# Fitting a nanobody to a Flavobacteriaceae general stress protein

The chosen site on this general stress protein from Flavobacteriaceae poses a problem of mixed chemistry. A helical stretch presents glutamates right beside hydrophobic side chains, and more charged groups lie nearby. A binder has to cover the greasy surface without stranding any of those charges away from water or a partner.

Target sequence: MGLFDSFLHNETPKWPGFSLESMAQLEELIESSFSIPQLVFKHSTRCSISRYVLNDFISGYSFSAPDFGAWYLDLLNFRSISNAVAERLEVTHQSPQLLVIKNGKVVAHGSHEQINSLALSSFLN

Starting nanobody (VHH): QVQLVESGGGLVQAGGSLRLSCAASGALSSLYRVTWFRQAPGKEREFVAAVRIGEDTTTYLPSVKGRFTISRDNAKNTVYLQMSSLKPEDTAVYYCGGSTEKYLNGYESYDYWGQGTQVTVSS

Structure prediction before any mutation:
């Protein structure tokens, strides 16, 4: 019995980091990526299939600060920030999408089921 | 063109303090951001702290937050890094970088760099 059974018993996995809700935070995470790799998980709360991808990511996530800065981006409420991410980091928007950011650049990304096949340990400093 | 020159490095005992200066040859207001980086031997250069010149807002590496303070004096065209409670792991060459761009995309977004100043923290 895994995380999925805990979820069915009204246990909701908690995001292990911060919510990306402002342009100021986007600037800060990009600056911080010059020392600590940053993860941005883009997700639409309206889609139940993408919620499964999110829950699977959280259940498998074994890192903490200072390994990664981890950011959740709610695409429904923060579309302008999602647009800024795609434009300024030169990555095509997908939903759901995970971005790995180092030194102000996206060095890896995955969408949909590929999110959970990214070898995050290979991006550690 | 802006030139950046760091000063204020030196040898200090653990627990001690130093203030680094990043003097600009032109107006600081021509820059969007000034950032302190550091590089220890055998390690990659890493972000320490940044100040956004027009907004006067700051970002810190978590391991230095509460110990280091970045500030600026536009009249003197200088950005400071006040370092306190220094630890041996703070030993590095400290560099300041200046960017005219709001949005960073790699190190090439930093248009100006100083030559660096050595900080050595002995136990």
């Amino acid at each position: 019995m895994g995380l999925f059974d805990s979820f069915l018993h009204n246990e909701t996995p908690k995001w292990p980091g911060f919510s990306l809700e402002s342009m100021a935070q986007l600037e800060e995470l990009i600056e911080s990526s010059f020392s600590i790799p940053q993860l941005v998980f883009k997700h639409s709360t309206r889609c139940s299939i993408s919620r499964y991808v999110l829950n699977d990511f959280i259940s498998g996530y074994s890192f903490s600060a200072p390994d990664f800065g981890a950011w959740y981006l709610d695409l429904l409420n923060f579309r302008s920030i999602s647009n800024a991410v795609a434009e300024r980091l030169e990555v095509t928007h997908q939903s759901p999408q995970l971005l790995v950011i180092k030194n102000g650049k996206v060095v890896a990304h995955g969408s949909h089921e590929q999110i959970n096949s990214l070898a995050l340990s290979s991006f550690l400093n | 063109q802006v030139q950046l020159v760091e000063s204020g490095g030196g040898l200090v005992q653990a627990g001690g303090s130093l203030r680094l200066s990043c003097a600009a040859s032109g107006a600081l207001s021509s820059l969007y951001r000034v950032t302190w980086f550091r590089q220890a031997p055998g390690k990659e250069r890493e972000f320490v702290a940044a100040v956004r010149i027009g907004e006067d807002t700051t970002t810190y590496l978590p391991s230095v937050k509460g110990r280091f303070t970045i500030s600026r004096d536009n009249a003197k065209n200088t950005v400071y890094l006040q370092m306190s409670s220094l630890k041996p792991e703070d030993t590095a060459v400290y560099y300041c970088g200046g960017s005219t761009e709001k949005y960073l995309n790699g190190y090439e977004s930093y248009d100006y760099w100083g030559q660096g100043t050595q900080v050595t923290v002995s136990s």

Residues are numbered sequentially along each chain, not by an antibody scheme. Every structure and outcome here is computed, and none has been measured.

In the starting model, the binder's CDR1 and CDR2 face the target's Glu27 and Glu31. The binder's framework lies against the target's Phe34, Ser35 and Ile36, while CDR3 extends from Phe34 toward the target's Arg88 and Lys105. Each round mutates the best design so far, the parent sequence, and is judged against it.

## Round 1: L104F and G106D

In CDR3, Leu104 rests against the target's Glu31 and Phe34, and Gly106 makes a main-chain hydrogen bond with the target's Asn103. With phenylalanine and aspartate in their places, predicted binding is much weaker, and no reliable pose emerges. The ring may be too bulky, or the loop may not accommodate a charged side chain in place of glycine. The pair cannot tell us which.

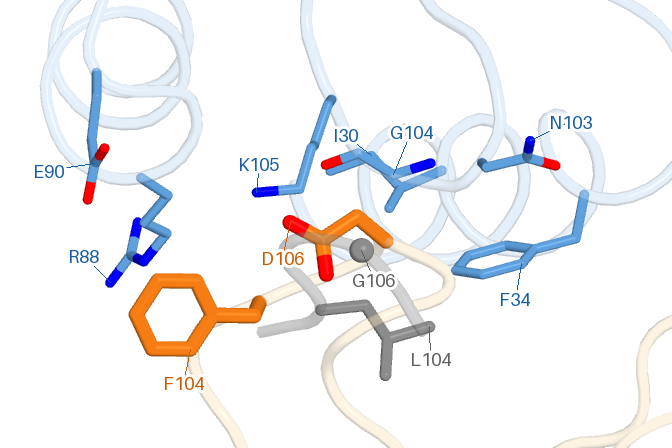
L104F and G106D laid onto the parent's pose near the target's Phe34, Asn103 and Lys105, with old side chains gray, new ones orange and target residues blue. Dashes in these pictures mark polar contacts in a single prediction; the discussion ignores those that don't recur across predictions.

## Round 2: Y103Q and N105W

The binder's Tyr103 touches the target's Met23 and Arg88, hydrogen bonding to the latter, and its Asn105 leans on the target's Lys105. The modelled interface deteriorates sharply when they become glutamine and tryptophan. The complex is too uncertain for new contacts to be read, but losing an aromatic face at one position or adding bulk at the other could be responsible.

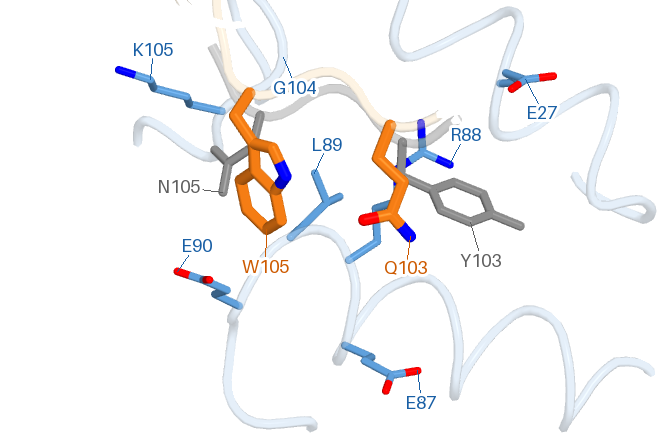
Y103Q and N105W with the target's Glu27, Arg88, Glu90 and Lys105.

## Round 3: Y107W

Tyr107, further along CDR3, packs against the target's Phe34 and Asn103. Changing it to tryptophan is predicted to be beneficial, and Y107W joins the parent sequence. Trp107 has the same partners as the tyrosine, so the gain probably comes from a broader ring covering the same surface more fully.

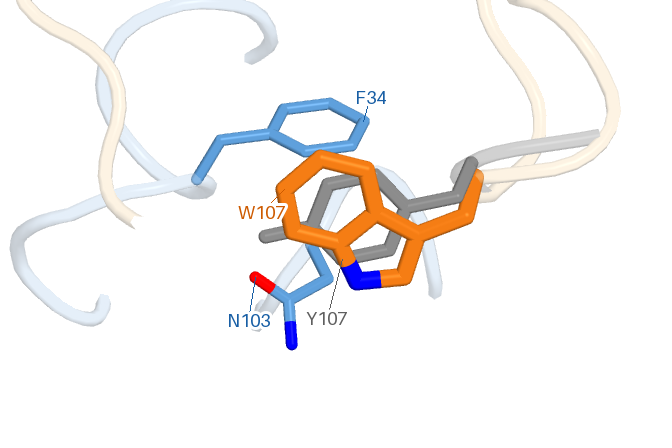
Y107W beside the target's Phe34 and Asn103.

## Round 4: R33K and N105Q

Arg33 in CDR1 forms salt bridges with the target's Glu27 and Glu31. In the current parent's model, the binder's Asn105 hydrogen bonds to the target's Glu90. Although both mutations are chemically conservative, the modelled interaction gets far weaker, and the nanobody has no convincing placement. Lysine keeps the charge but may not span the glutamates as a guanidinium group can. The longer glutamine could equally be at fault.

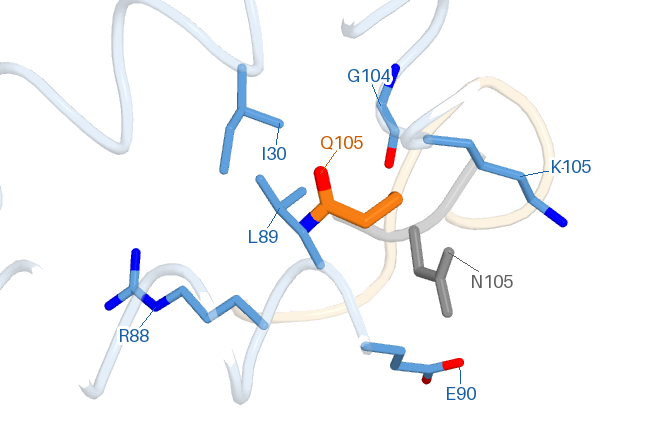
N105Q laid onto the parent's pose near the target's Arg88, Glu90 and Lys105.

## Round 5: A50W

Ala50 in CDR2 only grazes the target's Glu31. Tryptophan here is predicted to be strongly deleterious, and it leaves no trustworthy pose. A light contact need not mean spare room: the binder's Arg33, Phe47, Arg52 and Thr59 already gather around this glutamate, and an indole would probably crowd them.

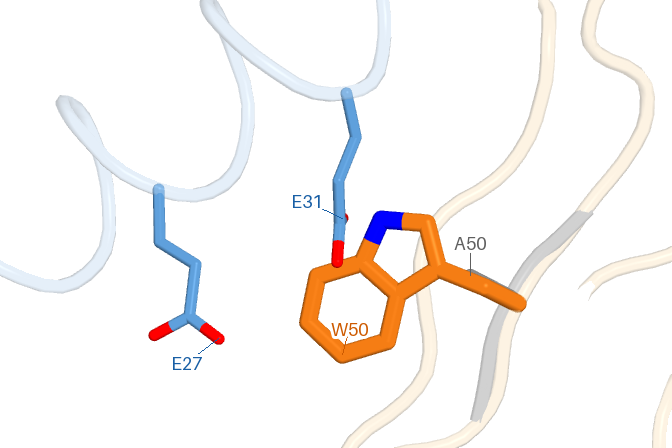
A50W laid onto the parent's pose near the target's Glu27 and Glu31.

## Round 6: G106Y

The binder's Gly106 now just brushes the target's Phe34 and its Asn103, Gly104 and Lys105. With tyrosine as the only change, predicted binding is far weaker. No dependable geometry results, but the loop may pass too close to the target for a side chain, or need a backbone conformation that favors glycine.

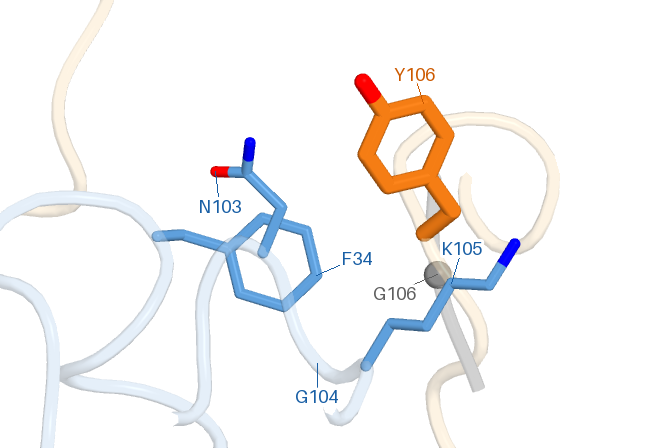
G106Y with the target's Phe34, Asn103, Gly104 and Lys105.

## Round 7: A50P and G106S

These mutations put modest side chains at the binder's Ala50, next to the target's Glu31, and at Gly106, next to the target's Phe34 and Asn103. The modelled interface deteriorates badly, to the point that the docking is uncertain. Proline could distort the strand leading into the CDR2 loop, and even serine might be too much at 106. Their effects cannot be separated.

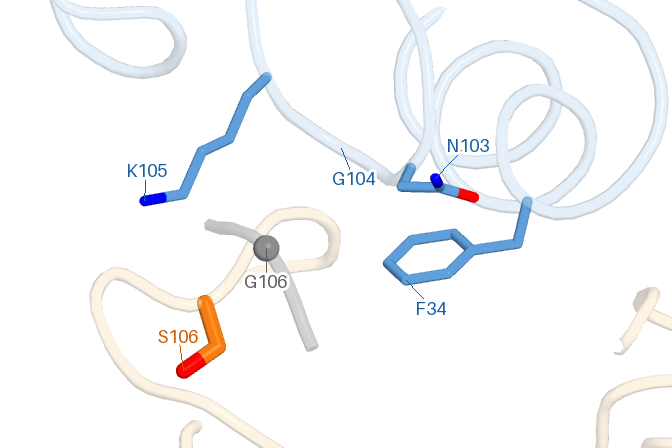
G106S laid onto the parent's pose near the target's Phe34, Asn103, Gly104 and Lys105.

## Round 8: Y103H and G106A

In this parent, the binder's Tyr103 lies against the target's Arg88, while Gly106 skims the target's Asn103 and its neighbors. Histidine and alanine together make the modelled interaction much weaker, again without a credible pose. The result fits a need for glycine at 106, although the smaller, more polar ring at 103 could also explain it.

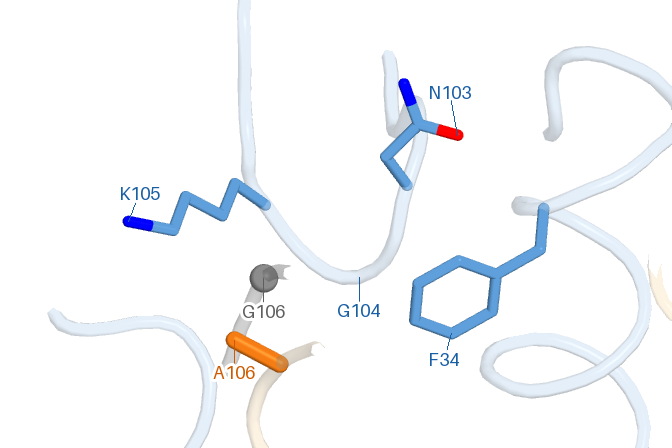
G106A with the target's Phe34, Asn103, Gly104 and Lys105.

## Round 9: L104I

The binder's Leu104 sits against the target's Ile30, Glu31 and Phe34. Swapping it for its isomer gives weaker predicted binding, so leucine stays. Ile104 keeps Ile30 and Phe34 but loses Glu31. Elsewhere, the target's Glu27 loses its hydrogen bond to the binder's Tyr32 and its salt bridge to Arg52. Branching closer to the backbone may shift how the nanobody sits on the helix, letting a subtle change of shape disturb the polar contacts.

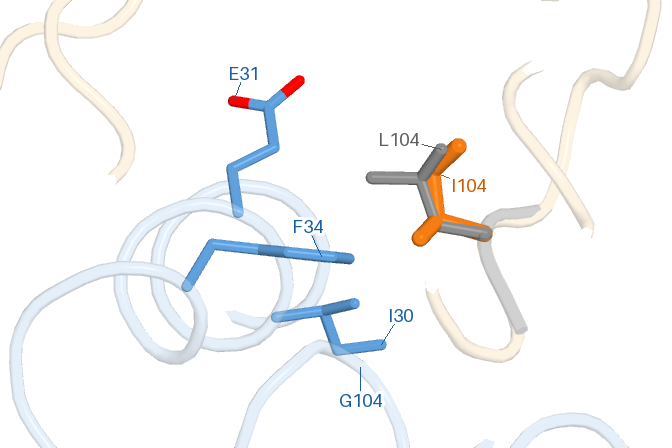
L104I among the target's Ile30, Glu31, Phe34 and Gly104.

## Round 10: Y103W and N105R

The binder's Tyr103 packs against the target's Arg88, and its Asn105 hydrogen bonds to the target's Glu90. With tryptophan and arginine, the modelled interface improves greatly, and both mutations enter the parent sequence.

Trp103 keeps Arg88 and also reaches the target's Met23, Leu26, Glu27 and Ile30, while Arg105 makes a salt bridge with Glu90. The binder's Tyr32 and Lys102 also gain packing against Glu27. The indole seems to cover a largely hydrophobic patch that tyrosine underfills, and arginine offers the carboxylate a complementary charge. Both are plausible gains, but neither mutation is tested alone.

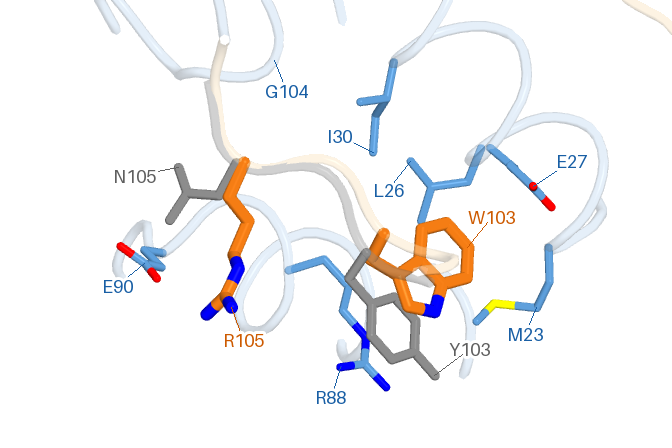
Y103W and N105R with the target's Met23, Leu26, Glu27, Ile30, Arg88 and Glu90.

## Round 11: T59H and Y110V

Thr59 in CDR2 touches the target's Glu28 and hydrogen bonds to Glu31, and Tyr110 in CDR3 packs on the target's Phe34. This pair of mutations is predicted to be highly deleterious, with no well-defined complex. Histidine may not reproduce the short reach of the threonine hydroxyl, and valine would likely leave part of Phe34 uncovered. Either could be enough.

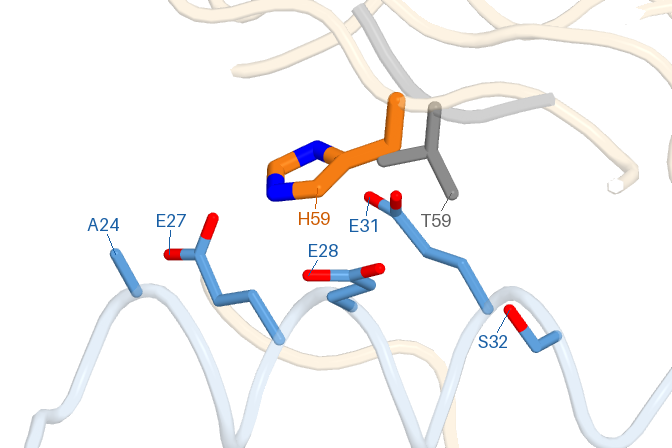
T59H near the target's Glu27, Glu28, Glu31 and Ser32.

## Round 12: K102N and W103Y

The binder's Lys102 lies along the target's Glu27, and Trp103 covers the patch from Met23 to Ile30 as well as Arg88. Predicted binding is much weaker with asparagine and the original tyrosine, and the pose becomes unreliable. Earlier parents dock with Tyr103, so the reversion may not be the whole explanation. Removing a long, positive side chain beside Glu27 could also contribute.

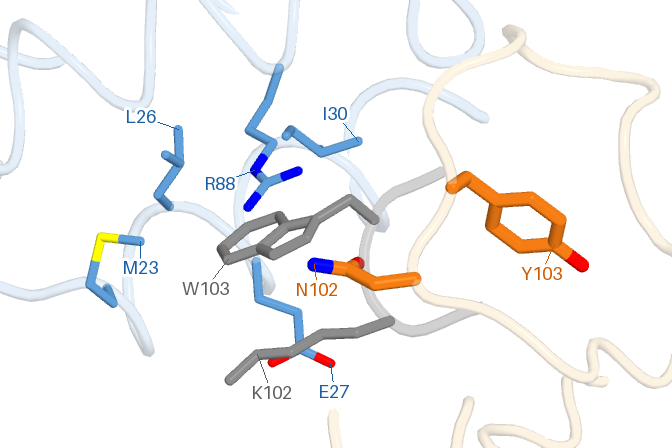
K102N and W103Y laid onto the parent's pose near the target's Met23, Leu26, Glu27, Ile30 and Arg88.

## Round 13: R52Q

Arg52 in CDR2 packs against the target's Glu27 and forms salt bridges with it and Glu31. Glutamine alone makes the modelled interaction far weaker, and no binding mode can be assigned with confidence. A shorter, neutral amide can still donate hydrogen bonds, but it presumably cannot offset these clustered negative charges.

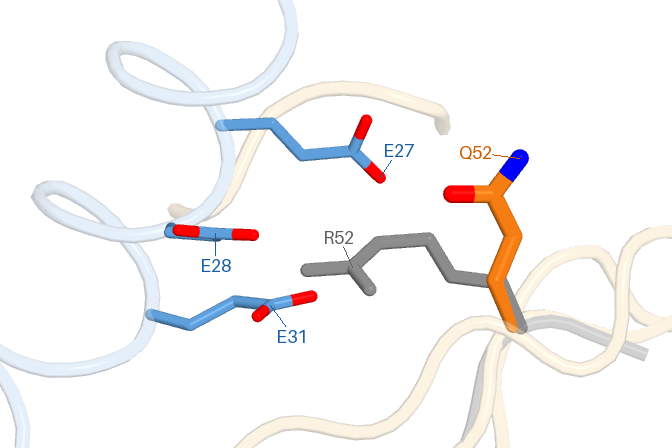
R52Q laid onto the parent's pose near the target's Glu27, Glu28 and Glu31.

## Round 14: A50H

The binder's Ala50, at the edge of contact with the target's Glu31, becomes histidine. The modelled interface deteriorates severely. His50 does pack against Glu31 and hydrogen bond to it, but the binder's Phe47 loses its packing on that glutamate and Thr59 its hydrogen bond. The new contacts appear to displace more useful ones, which agrees with the crowding suspected for tryptophan.

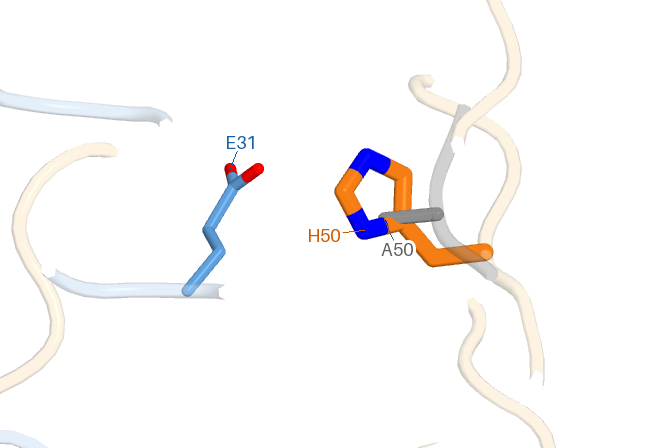
A50H next to the target's Glu31.

## Round 15: R33Y

The binder's Arg33 pairs with the target's Glu27 and Glu31 and also packs against the latter. Tyrosine in its place is predicted to be strongly deleterious and yields no reliable complex. Loss of the salt bridges is the likely cause. Taken with the lysine variant, which also carries another mutation, this suggests that arginine's shape may matter as well as its charge.

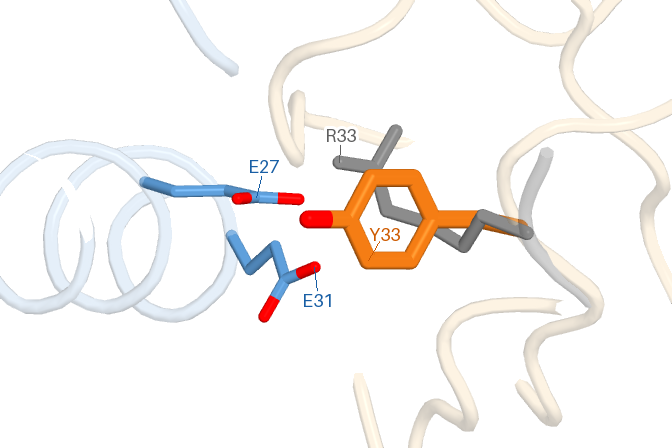
R33Y laid onto the parent's pose near the target's Glu27 and Glu31.

## What this target wants from a binder

The best design comes from round 10 and carries Y103W, N105R and Y107W. Its interface is confidently modelled, and its predicted binding is much stronger than that of the starting nanobody.

Final sequence: QVQLVESGGGLVQAGGSLRLSCAASGALSSLYRVTWFRQAPGKEREFVAAVRIGEDTTTYLPSVKGRFTISRDNAKNTVYLQMSSLKPEDTAVYYCGGSTEKWLRGWESYDYWGQGTQVTVSS

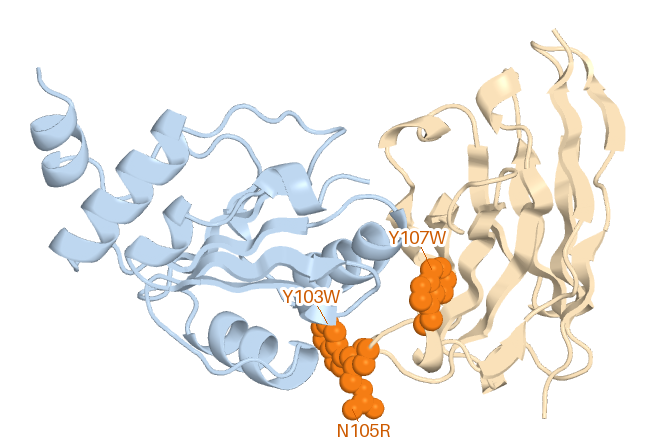
The whole final complex, with the target pale blue, the binder pale orange and the side chains that differ from the start as orange spheres.

The predictions favor arginines at binder positions 33 and 52, facing the target's Glu27 and Glu31, with Tyr32, Thr59 and Lys102 in support. Around the target's Phe34 they favor hydrophobic cover, supplied by the binder's Phe37, Phe47, Leu104, Trp107 and Tyr110. Here tryptophan is preferred to tyrosine at 107, and leucine to isoleucine at 104. They also favor, as a pair, the binder's Trp103 over the target's Met23, Leu26 and Ile30 and its Arg105 opposite the target's Glu90. The binder's Glu108, which pairs with the target's Lys105, and its framework contacts remain untested.

The models argue against removing positive charge near Glu27 and Glu31, and against enlarging the binder's Ala50 or Gly106, although the smaller replacements at those two positions appear only alongside other mutations. Added bulk is favored where an aromatic residue already lies on the target and can cover more of it, while these lightly touching positions seem best left small.